Student: The target is a DUF192 domain-containing protein from the Cyanobacteriota/Melainabacteria group, possibly just one domain of it. Its sequence is MSRNNKNATVRLFALVAIGMTALISQSGISGISDAGKVDAKMPMARVGKDNIVTLEVATTEAEIQRGLMQRTSLGKDAGMVFIFNPPRAVNFWMFNCLMPLDMLFIKNGKIVRIFEHVPPCKSPNPQDCPTYPSGPGVDVTHVIEVNAGYAKAHDLKVGDPVSFETP

The starting design is a 74-residue minibinder: QSPIGLGSITPDQAEEALAELREEAKDPAARAFVINVLQGVIARINVEGPDRERALRLRAEAQELIDELRALLQ

Computed backbone of the complex, before any changes:
Amino acid sequence: MSRNNKNATVRLFALVAIGMTALISQSGISGISDAGKVDAKMPMARVGKDNIVTLEVATTEAEIQRGLMQRTSLGKDAGMVFIFNPPRAVNFWMFNCLMPLDMLFIKNGKIVRIFEHVPPCKSPNPQDCPTYPSGPGVDVTHVIEVNAGYAKAHDLKVGDPVSFETP
Amino acid sequence: QSPIGLGSITPDQAEEALAELREEAKDPAARAFVINVLQGVIARINVEGPDRERALRLRAEAQELIDELRALLQ
Repeated sequence: MSRNNKNATVRLFALVAIGMTALISQSGISGISDAGKVDAKMPMARVGKDNIVTLEVATTEAEIQRGLMQRTSLGKDAGMVFIFNPPRAVNFWMFNCLMPLDMLFIKNGKIVRIFEHVPPCKSPNPQDCPTYPSGPGVDVTHVIEVNAGYAKAHDLKVGDPVSFETP
Repeated sequence: QSPIGLGSITPDQAEEALAELREEAKDPAARAFVINVLQGVIARINVEGPDRERALRLRAEAQELIDELRALLQ
């Protein structure tokens, strides 16, 4: 079984619009979606000058704790956005992740911290996994995770703008 | 990838996650994955904060749910 949960995931569709995902409480689990065009459930972010990333969304605590666990790949310009409202200090980690990622920490529409090429943590013991903090006193509004190497390939830097759009 | 490291979620956040995960675990196909997520939640609950007694109870509840789900999966 995959994280798609019986693979369905979620959301909101058709009547099942929401229920199809088989789980009433996972209303926030983003997934795919495609048929969709304007896929309002997959927001895009413009990162830096003109880089567009299509994002799965994590907003509930269960979604945030799940993150990209067990994921083996992401599309080239795909990722996940974690949304914190209210903003909060965070300490990311790679427990149960299977692929390396870049992490972009965002406050006030700007990148405030970047961790590049963060390795997966495959230890069965969560206490073995390193953490990647937003930093003392830094409450972030979003974190974006994308393929490892993305930030370098697009010359992303702390201070670069980030804006979110619904397609 | 999980956004909150060790000791960094509040009892309210842990309670919300646990409630959602318990509901997801009603689907037998999700149970193994829910166990993985619960292990992360247990590791992250801040038990050194002002609401320590409640945090410890929530950690124990999460572990009980793991044990229940493991028994169902046997």

Where does it sit?

Tutor: Its first helix lies against the target's Thr60, Glu61, Ala62 and Arg66, at and along the start of a target helix. Its second helix runs from the target's Gln65 and Arg66 to the loop residues Trp93 and Phe95, and to nearby Pro126. All structures and outcomes here are predictions from a model, and none is a measurement.

Student: Call the best design so far the parent. What happens if we change its leucine 6 to glutamine, glutamine 13 to arginine and valine 37 to alanine?

Tutor: That mutant is far inferior by the score, and it cannot be placed reliably on the target. In the parent, Leu6 grazes the target's Thr131, Gln13 rests against Glu61, and Val37 lies on Gln65 and Arg66. Losing nonpolar bulk at 6 or 37 could matter, but the three effects cannot be separated.

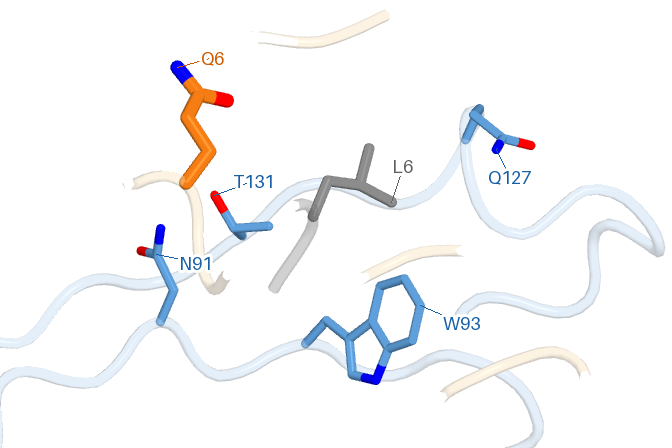
Leucine 6 to glutamine, overlaid on the parent's pose near the target's Trp93, Gln127 and Thr131, with the old side chain gray, the new one orange and target residues blue. Throughout, dashed lines are the polar contacts of just the one model drawn; some don't hold up in repeat predictions, and the text doesn't count them.

Student: What about glutamate 24 to phenylalanine?

Tutor: It is computed to be strongly unfavorable. Glu24, in the first helix, forms a salt bridge with the target's Arg66, which a neutral ring cannot do. The mutant's placement is uncertain, suggesting that this parent depends on having an acid beside that arginine.

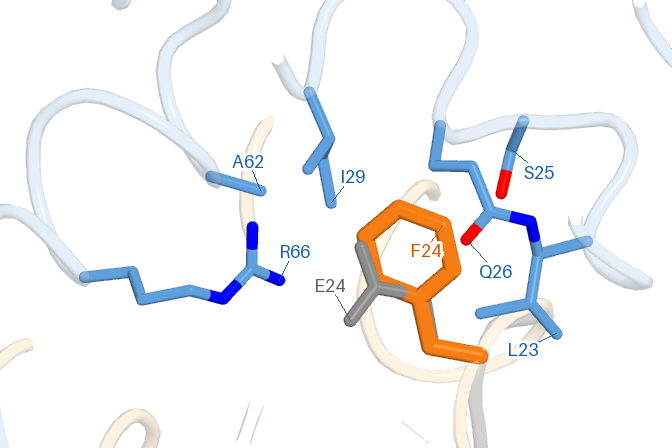
Glutamate 24 to phenylalanine, overlaid on the parent's pose near the target's Ala62 and Arg66.

Student: And glutamate 20 to leucine?

Tutor: By the score it is much inferior, with no trustworthy binding mode. The binder's Glu20 hydrogen-bonds to the target's Thr60 and to the backbone of Ala62. Backbone NH groups at the start of a helix welcome a carboxylate, and leucine's side chain cannot accept their hydrogen bonds, which probably explains the loss.

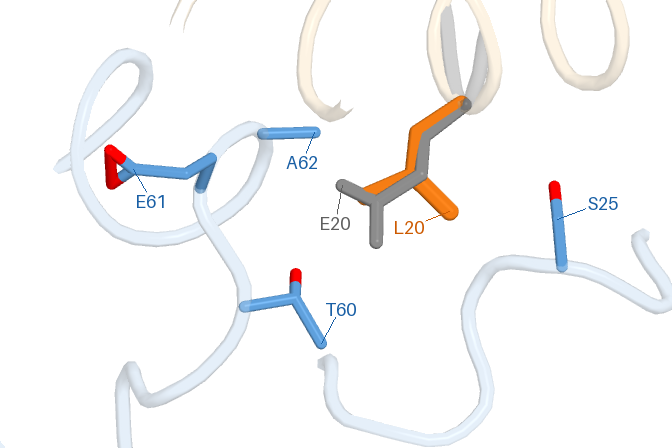
Glutamate 20 to leucine, overlaid on the parent's pose near the target's Thr60, Glu61 and Ala62.

Student: Suppose we combine leucine 21 to glycine, glutamate 24 to glutamine and glutamine 39 to lysine.

Tutor: The combination is computed to be highly unfavorable and has no dependable placement. It removes the side chain covering the target's Ala62, neutralizes the partner of Arg66, and puts a charge where the binder's Gln39 meets Phe95. Glycine also tends to weaken helices. Any of these could contribute.

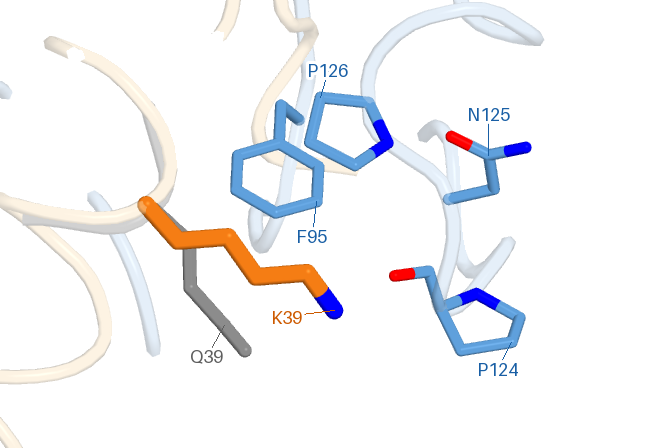
Glutamine 39 to lysine, overlaid on the parent's pose near the target's Phe95 and Pro126.

Student: How does alanine 43 to isoleucine fare?

Tutor: It is inferior by the score. Ala43, in the second helix, sits against the target's Trp93 and Pro126. Isoleucine keeps both and reaches Gln127, but the binder moves. I infer that the branched side chain fits this spot less well despite touching more.

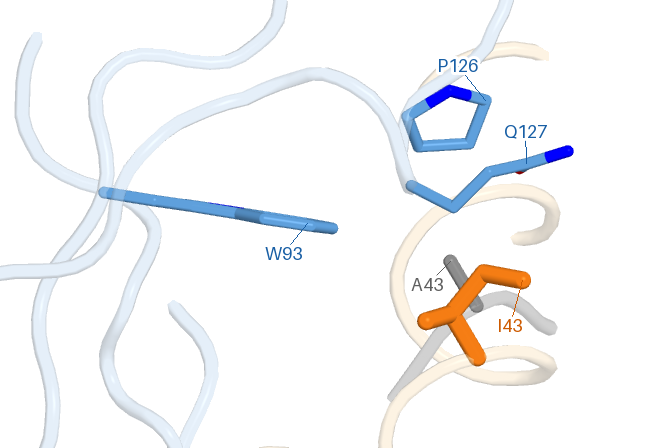
Alanine 43 to isoleucine beside the target's Trp93, Pro126 and Gln127.

Student: What does serine 2 to alanine do?

Tutor: That change is computed to be unfavorable. Ser2, in the binder's opening loop, only brushes the target's Asn91. Alanine has no lasting contact, and the binder repositions. So faint a contact hardly explains the drop.

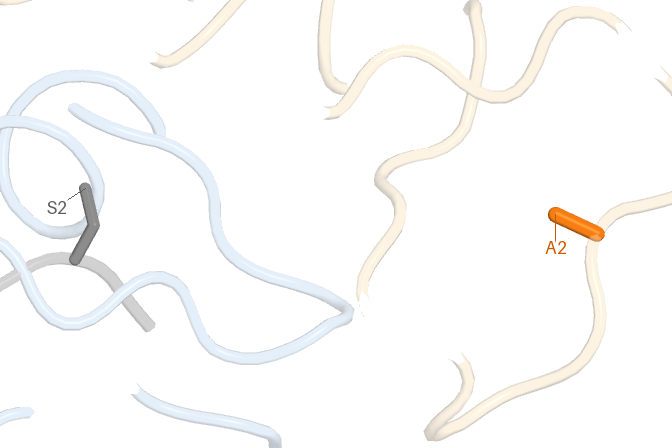
Serine 2 to alanine, with the parent overlaid on the new pose and no target residue close enough to draw.

Student: And serine 2 to proline?

Tutor: Inferior by the score as well. The touch on the target's Asn91 again disappears and the binder settles differently. Both replacements lack serine's hydroxyl, so it may help arrange the loop, though that is a guess.

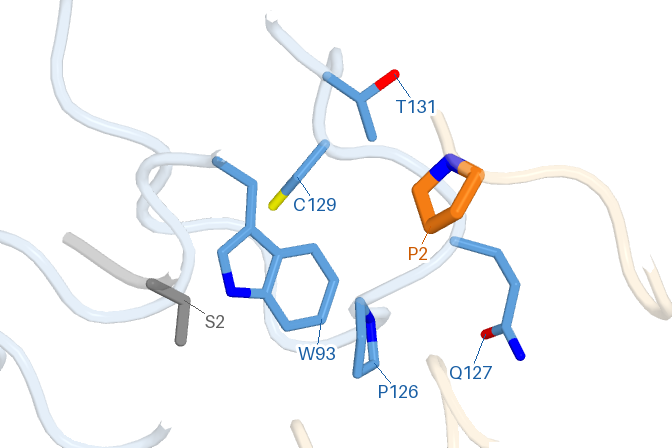
Serine 2 to proline, with the parent overlaid on the new pose, near the target's Trp93, Gln127 and Thr131.

Student: Take glycine 5 to asparagine, leucine 21 to isoleucine and glutamate 24 to aspartate.

Tutor: Together they are computed to be very unfavorable, leaving the binder's position unresolved. Gly5 has no regular target contact. Aspartate keeps the charge but may be too short for the target's Arg66, while isoleucine presents a different shape to Ala62. No single cause can be picked out.

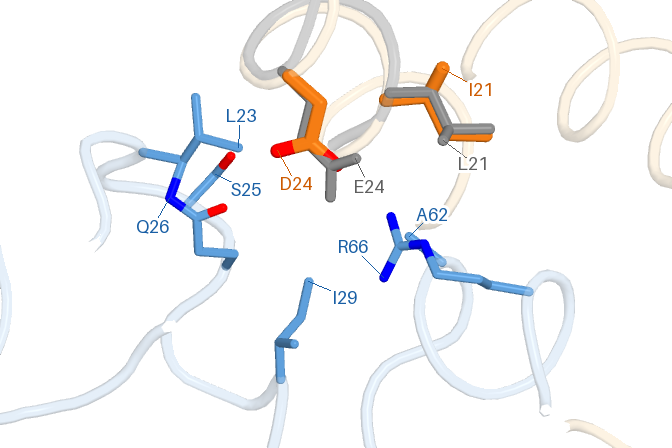
Glutamate 24 to aspartate and leucine 21 to isoleucine, overlaid on the parent's pose near the target's Ala62 and Arg66.

Student: What of serine 2 to glutamate, alanine 17 to isoleucine and glutamine 39 to phenylalanine?

Tutor: The score rates this mutant far inferior, and no convincing complex emerges. The original residues meet the target's Asn91, Glu61 and Phe95, respectively. Each replacement is larger, so crowding is plausible but unproven.

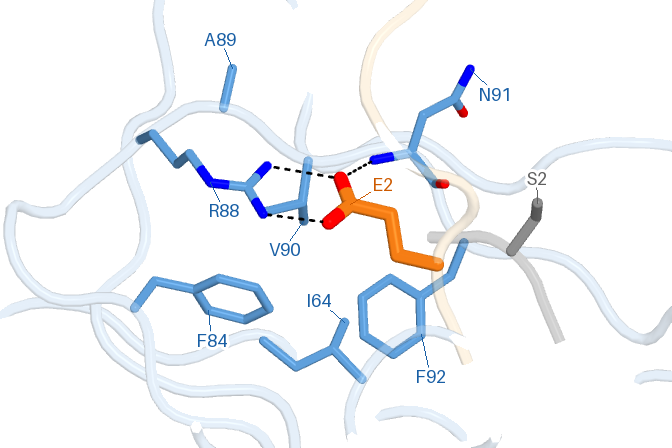
Serine 2 to glutamate near the target's Arg88, Asn91 and Phe92.

Student: Now glutamate 24 to glutamine, glutamine 39 to valine and arginine 44 to phenylalanine?

Tutor: These are computed to be strongly unfavorable, again without a reliable placement. The charge facing the target's Arg66 goes, and so do the flexible side chains lying on Phe95 and Trp93. Nonpolar replacements might seem to suit those rings, but any benefit is hidden in this combination.

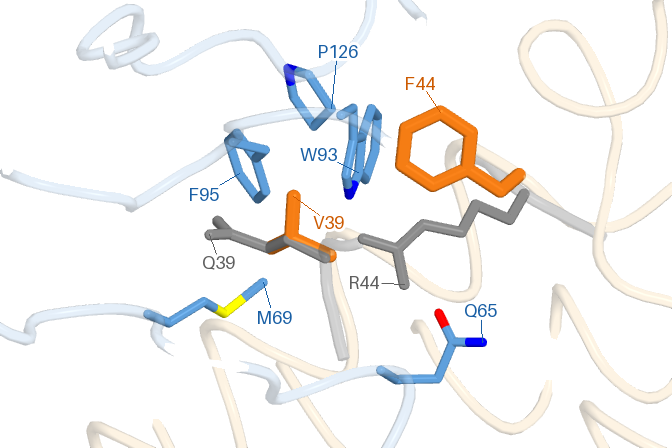
Arginine 44 to phenylalanine and glutamine 39 to valine, overlaid on the parent's pose near the target's Trp93 and Phe95.

Student: How about isoleucine 4 to leucine, glutamine 13 to arginine and isoleucine 42 to lysine?

Tutor: This mutant is superior by the score and becomes the parent. Arg13 keeps the contact with the target's Glu61 and adds a salt bridge to it, though it also comes against the similarly charged Arg88. Positions 4 and 42 have no persistent target contact before or after. The binder shifts, and its Ala43 leaves Trp93. The salt bridge is a tempting explanation, but Arg13 is never tested alone, and it also appears in the poorly scoring mutant with Gln6 and Ala37.

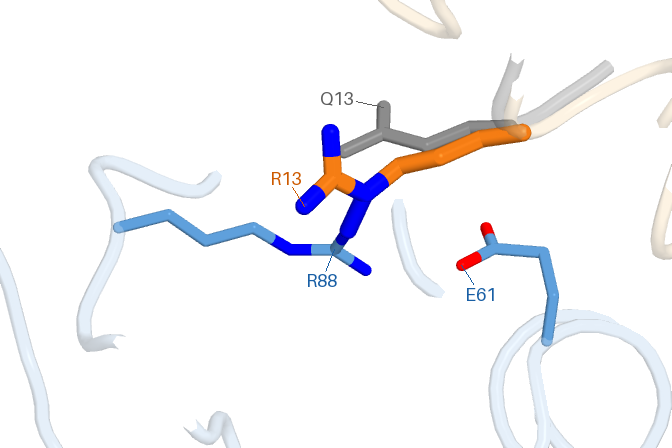
Glutamine 13 to arginine beside the target's Glu61 and Arg88.

Student: On that parent, what about leucine 6 to arginine, aspartate 51 to glutamine and arginine 59 to lysine?

Tutor: The result is about level by the score, so the parent stays. Its Leu6 now nestles against the target's Trp93 and Gln127, whereas Arg6 merely skims Asn91 as the binder moves. Positions 51 and 59 hold no stable target contact in either design. Leucine's contacts seem dispensable here, unless the other changes compensate.

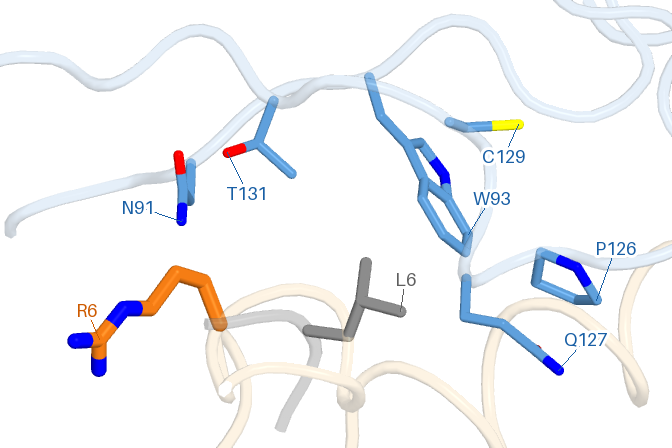
Leucine 6 to arginine near the target's Asn91, Trp93 and Gln127.

Student: And leucine 6 to valine, lysine 26 to glutamate and valine 37 to tyrosine?

Tutor: That set is computed to be very unfavorable, and its docking is uncertain. Valine shortens the side chain on the target's Trp93, and Lys26 has no consistent target contact to lose. Tyrosine may be too large where Val37 fits against Gln65 and Arg66. Both mutants altering 37 fare badly, but both also alter 6.

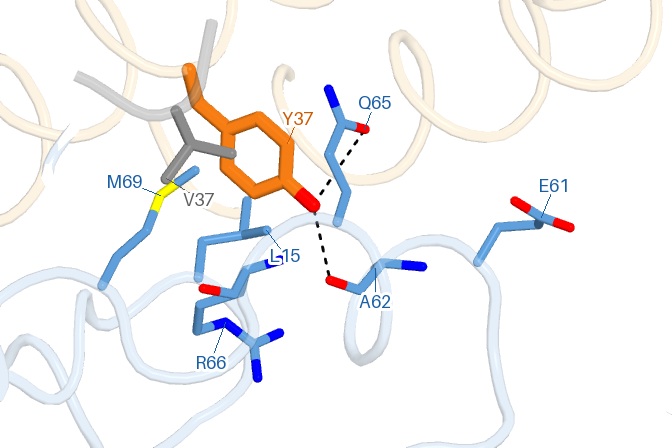
Valine 37 to tyrosine near the target's Ala62, Gln65 and Arg66.

Student: What happens with serine 8 to glutamate, phenylalanine 33 to glutamate and glycine 40 to leucine?

Tutor: The mutant is far inferior by the score and lacks a credible placement. In the parent, Ser8 lightly touches the target's Asn91, Phe33 lies across Arg66, Met69 and Gln70, and Gly40 just reaches Trp93 and Phe95. The changes add two charges and put bulk close to those rings, and this result alone cannot tell their effects apart.

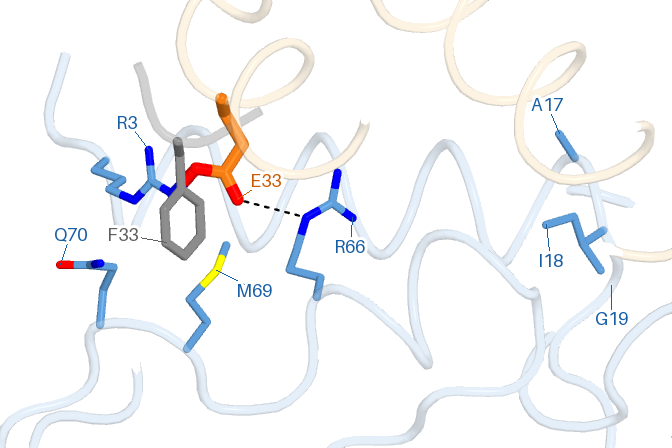
Phenylalanine 33 to glutamate near the target's Arg66, Met69 and Gln70.

Student: What about phenylalanine 33 to glutamate by itself?

Tutor: It is computed to be strongly favorable, and this mutant becomes the parent. Glu33, in the second helix, trades the ring's contacts for a salt bridge with the target's Arg66. The binder readjusts, and its Asn36 gains contact with Asn96. Charge pairing apparently suits this spot better than aromatic cover. The preceding loss therefore points to Glu8, Leu40 or both, at least alongside Glu33.

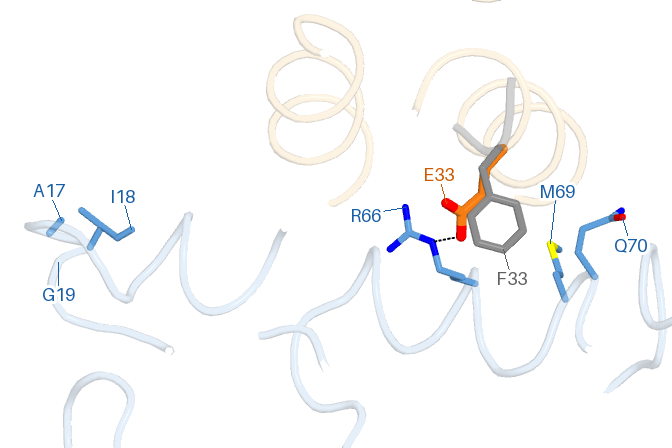
Phenylalanine 33 to glutamate beside the target's Arg66, Met69 and Gln70.

Student: From there, glutamate 24 to tryptophan?

Tutor: It is computed to be roughly neutral, and the parent is kept. Trp24 gives up the salt bridge and spreads over the target's Ala62, Glu63 and Arg66. Phenylalanine here is very costly in the starting design, so perhaps Glu33 now supplies the acid Arg66 needs. The rings also differ, so that remains an inference.

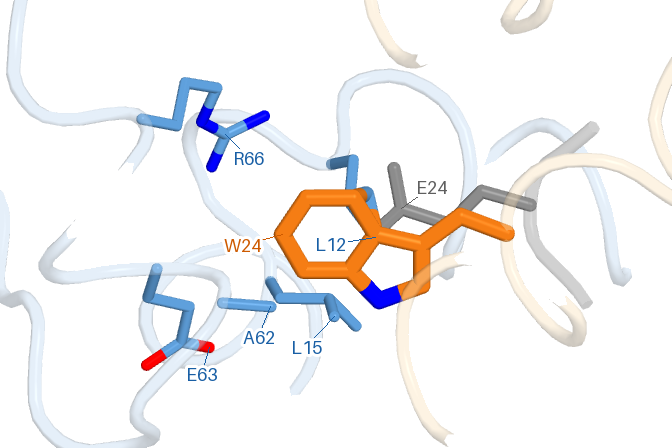
Glutamate 24 to tryptophan beside the target's Ala62, Glu63 and Arg66.

Student: And glutamine 39 to arginine?

Tutor: The score is essentially unchanged, so this is not carried forward either. Arg39 still lies on the target's Phe95 and adds a hydrogen bond to the backbone of Pro124. That bond may only repay the cost of ordering a long side chain.

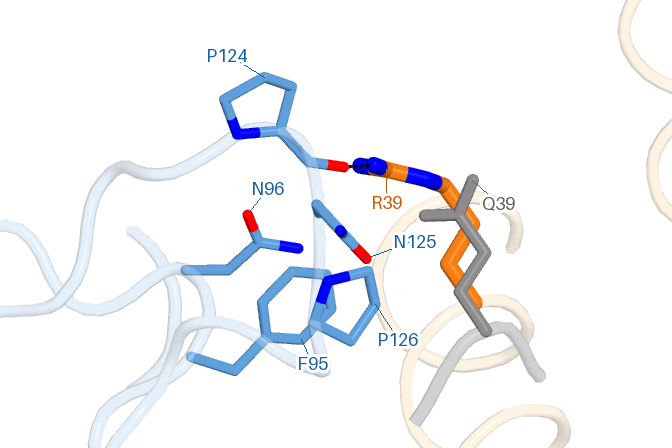
Glutamine 39 to arginine beside the target's Phe95 and Pro124.

Student: Which design is best overall?

Tutor: The one carrying isoleucine 4 to leucine, glutamine 13 to arginine, phenylalanine 33 to glutamate and isoleucine 42 to lysine. It is far superior to the start by the score, and its interface is predicted with confidence. Its sequence is QSPLGLGSITPDRAEEALAELREEAKDPAARAEVINVLQGVKARINVEGPDRERALRLRAEAQELIDELRALLQ

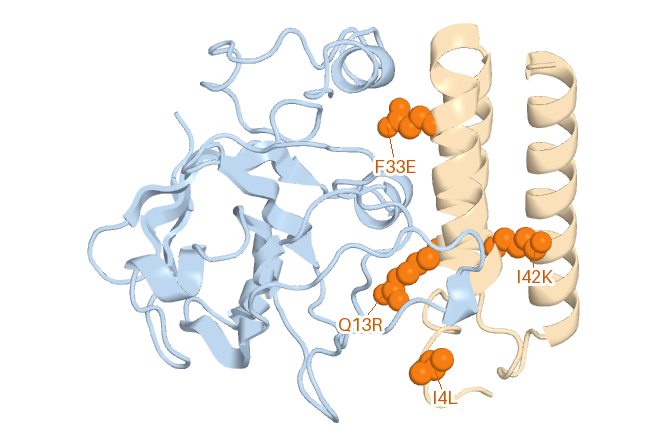
The final complex, with the target pale blue, the binder pale orange and the side chains that differ from the start as orange spheres.

Student: So what does this target want from a binder?

Tutor: The predictions favor acids at two places. Binder Glu20 hydrogen-bonds to the target's Thr60 and the Ala62 backbone, while Glu33 and Glu24 pair with Arg66. With Glu33 present, position 24 also tolerates tryptophan. Arg13 lies against the target's Glu61, although its salt bridge is not seen in the final model and its own contribution is uncertain.

Around these, the favored design uses modest nonpolar side chains: Ala17 on the target's Glu61, Leu21 on Ala62, Val37 and Val41 on Gln65, and Ala43 on Pro126. Flexible polar ones meet the aromatic loop, with glutamine or arginine at 39 on the target's Phe95, and Arg44 on Trp93 while hydrogen-bonding to the Asn91 backbone.

The predictions argue against leucine at 20, isoleucine at 43, alanine or proline at 2, and leaving the target's Arg66 without an acidic partner. More tentatively, since the evidence comes from combined changes, they discourage resizing Val37 or adding bulk at Gly40.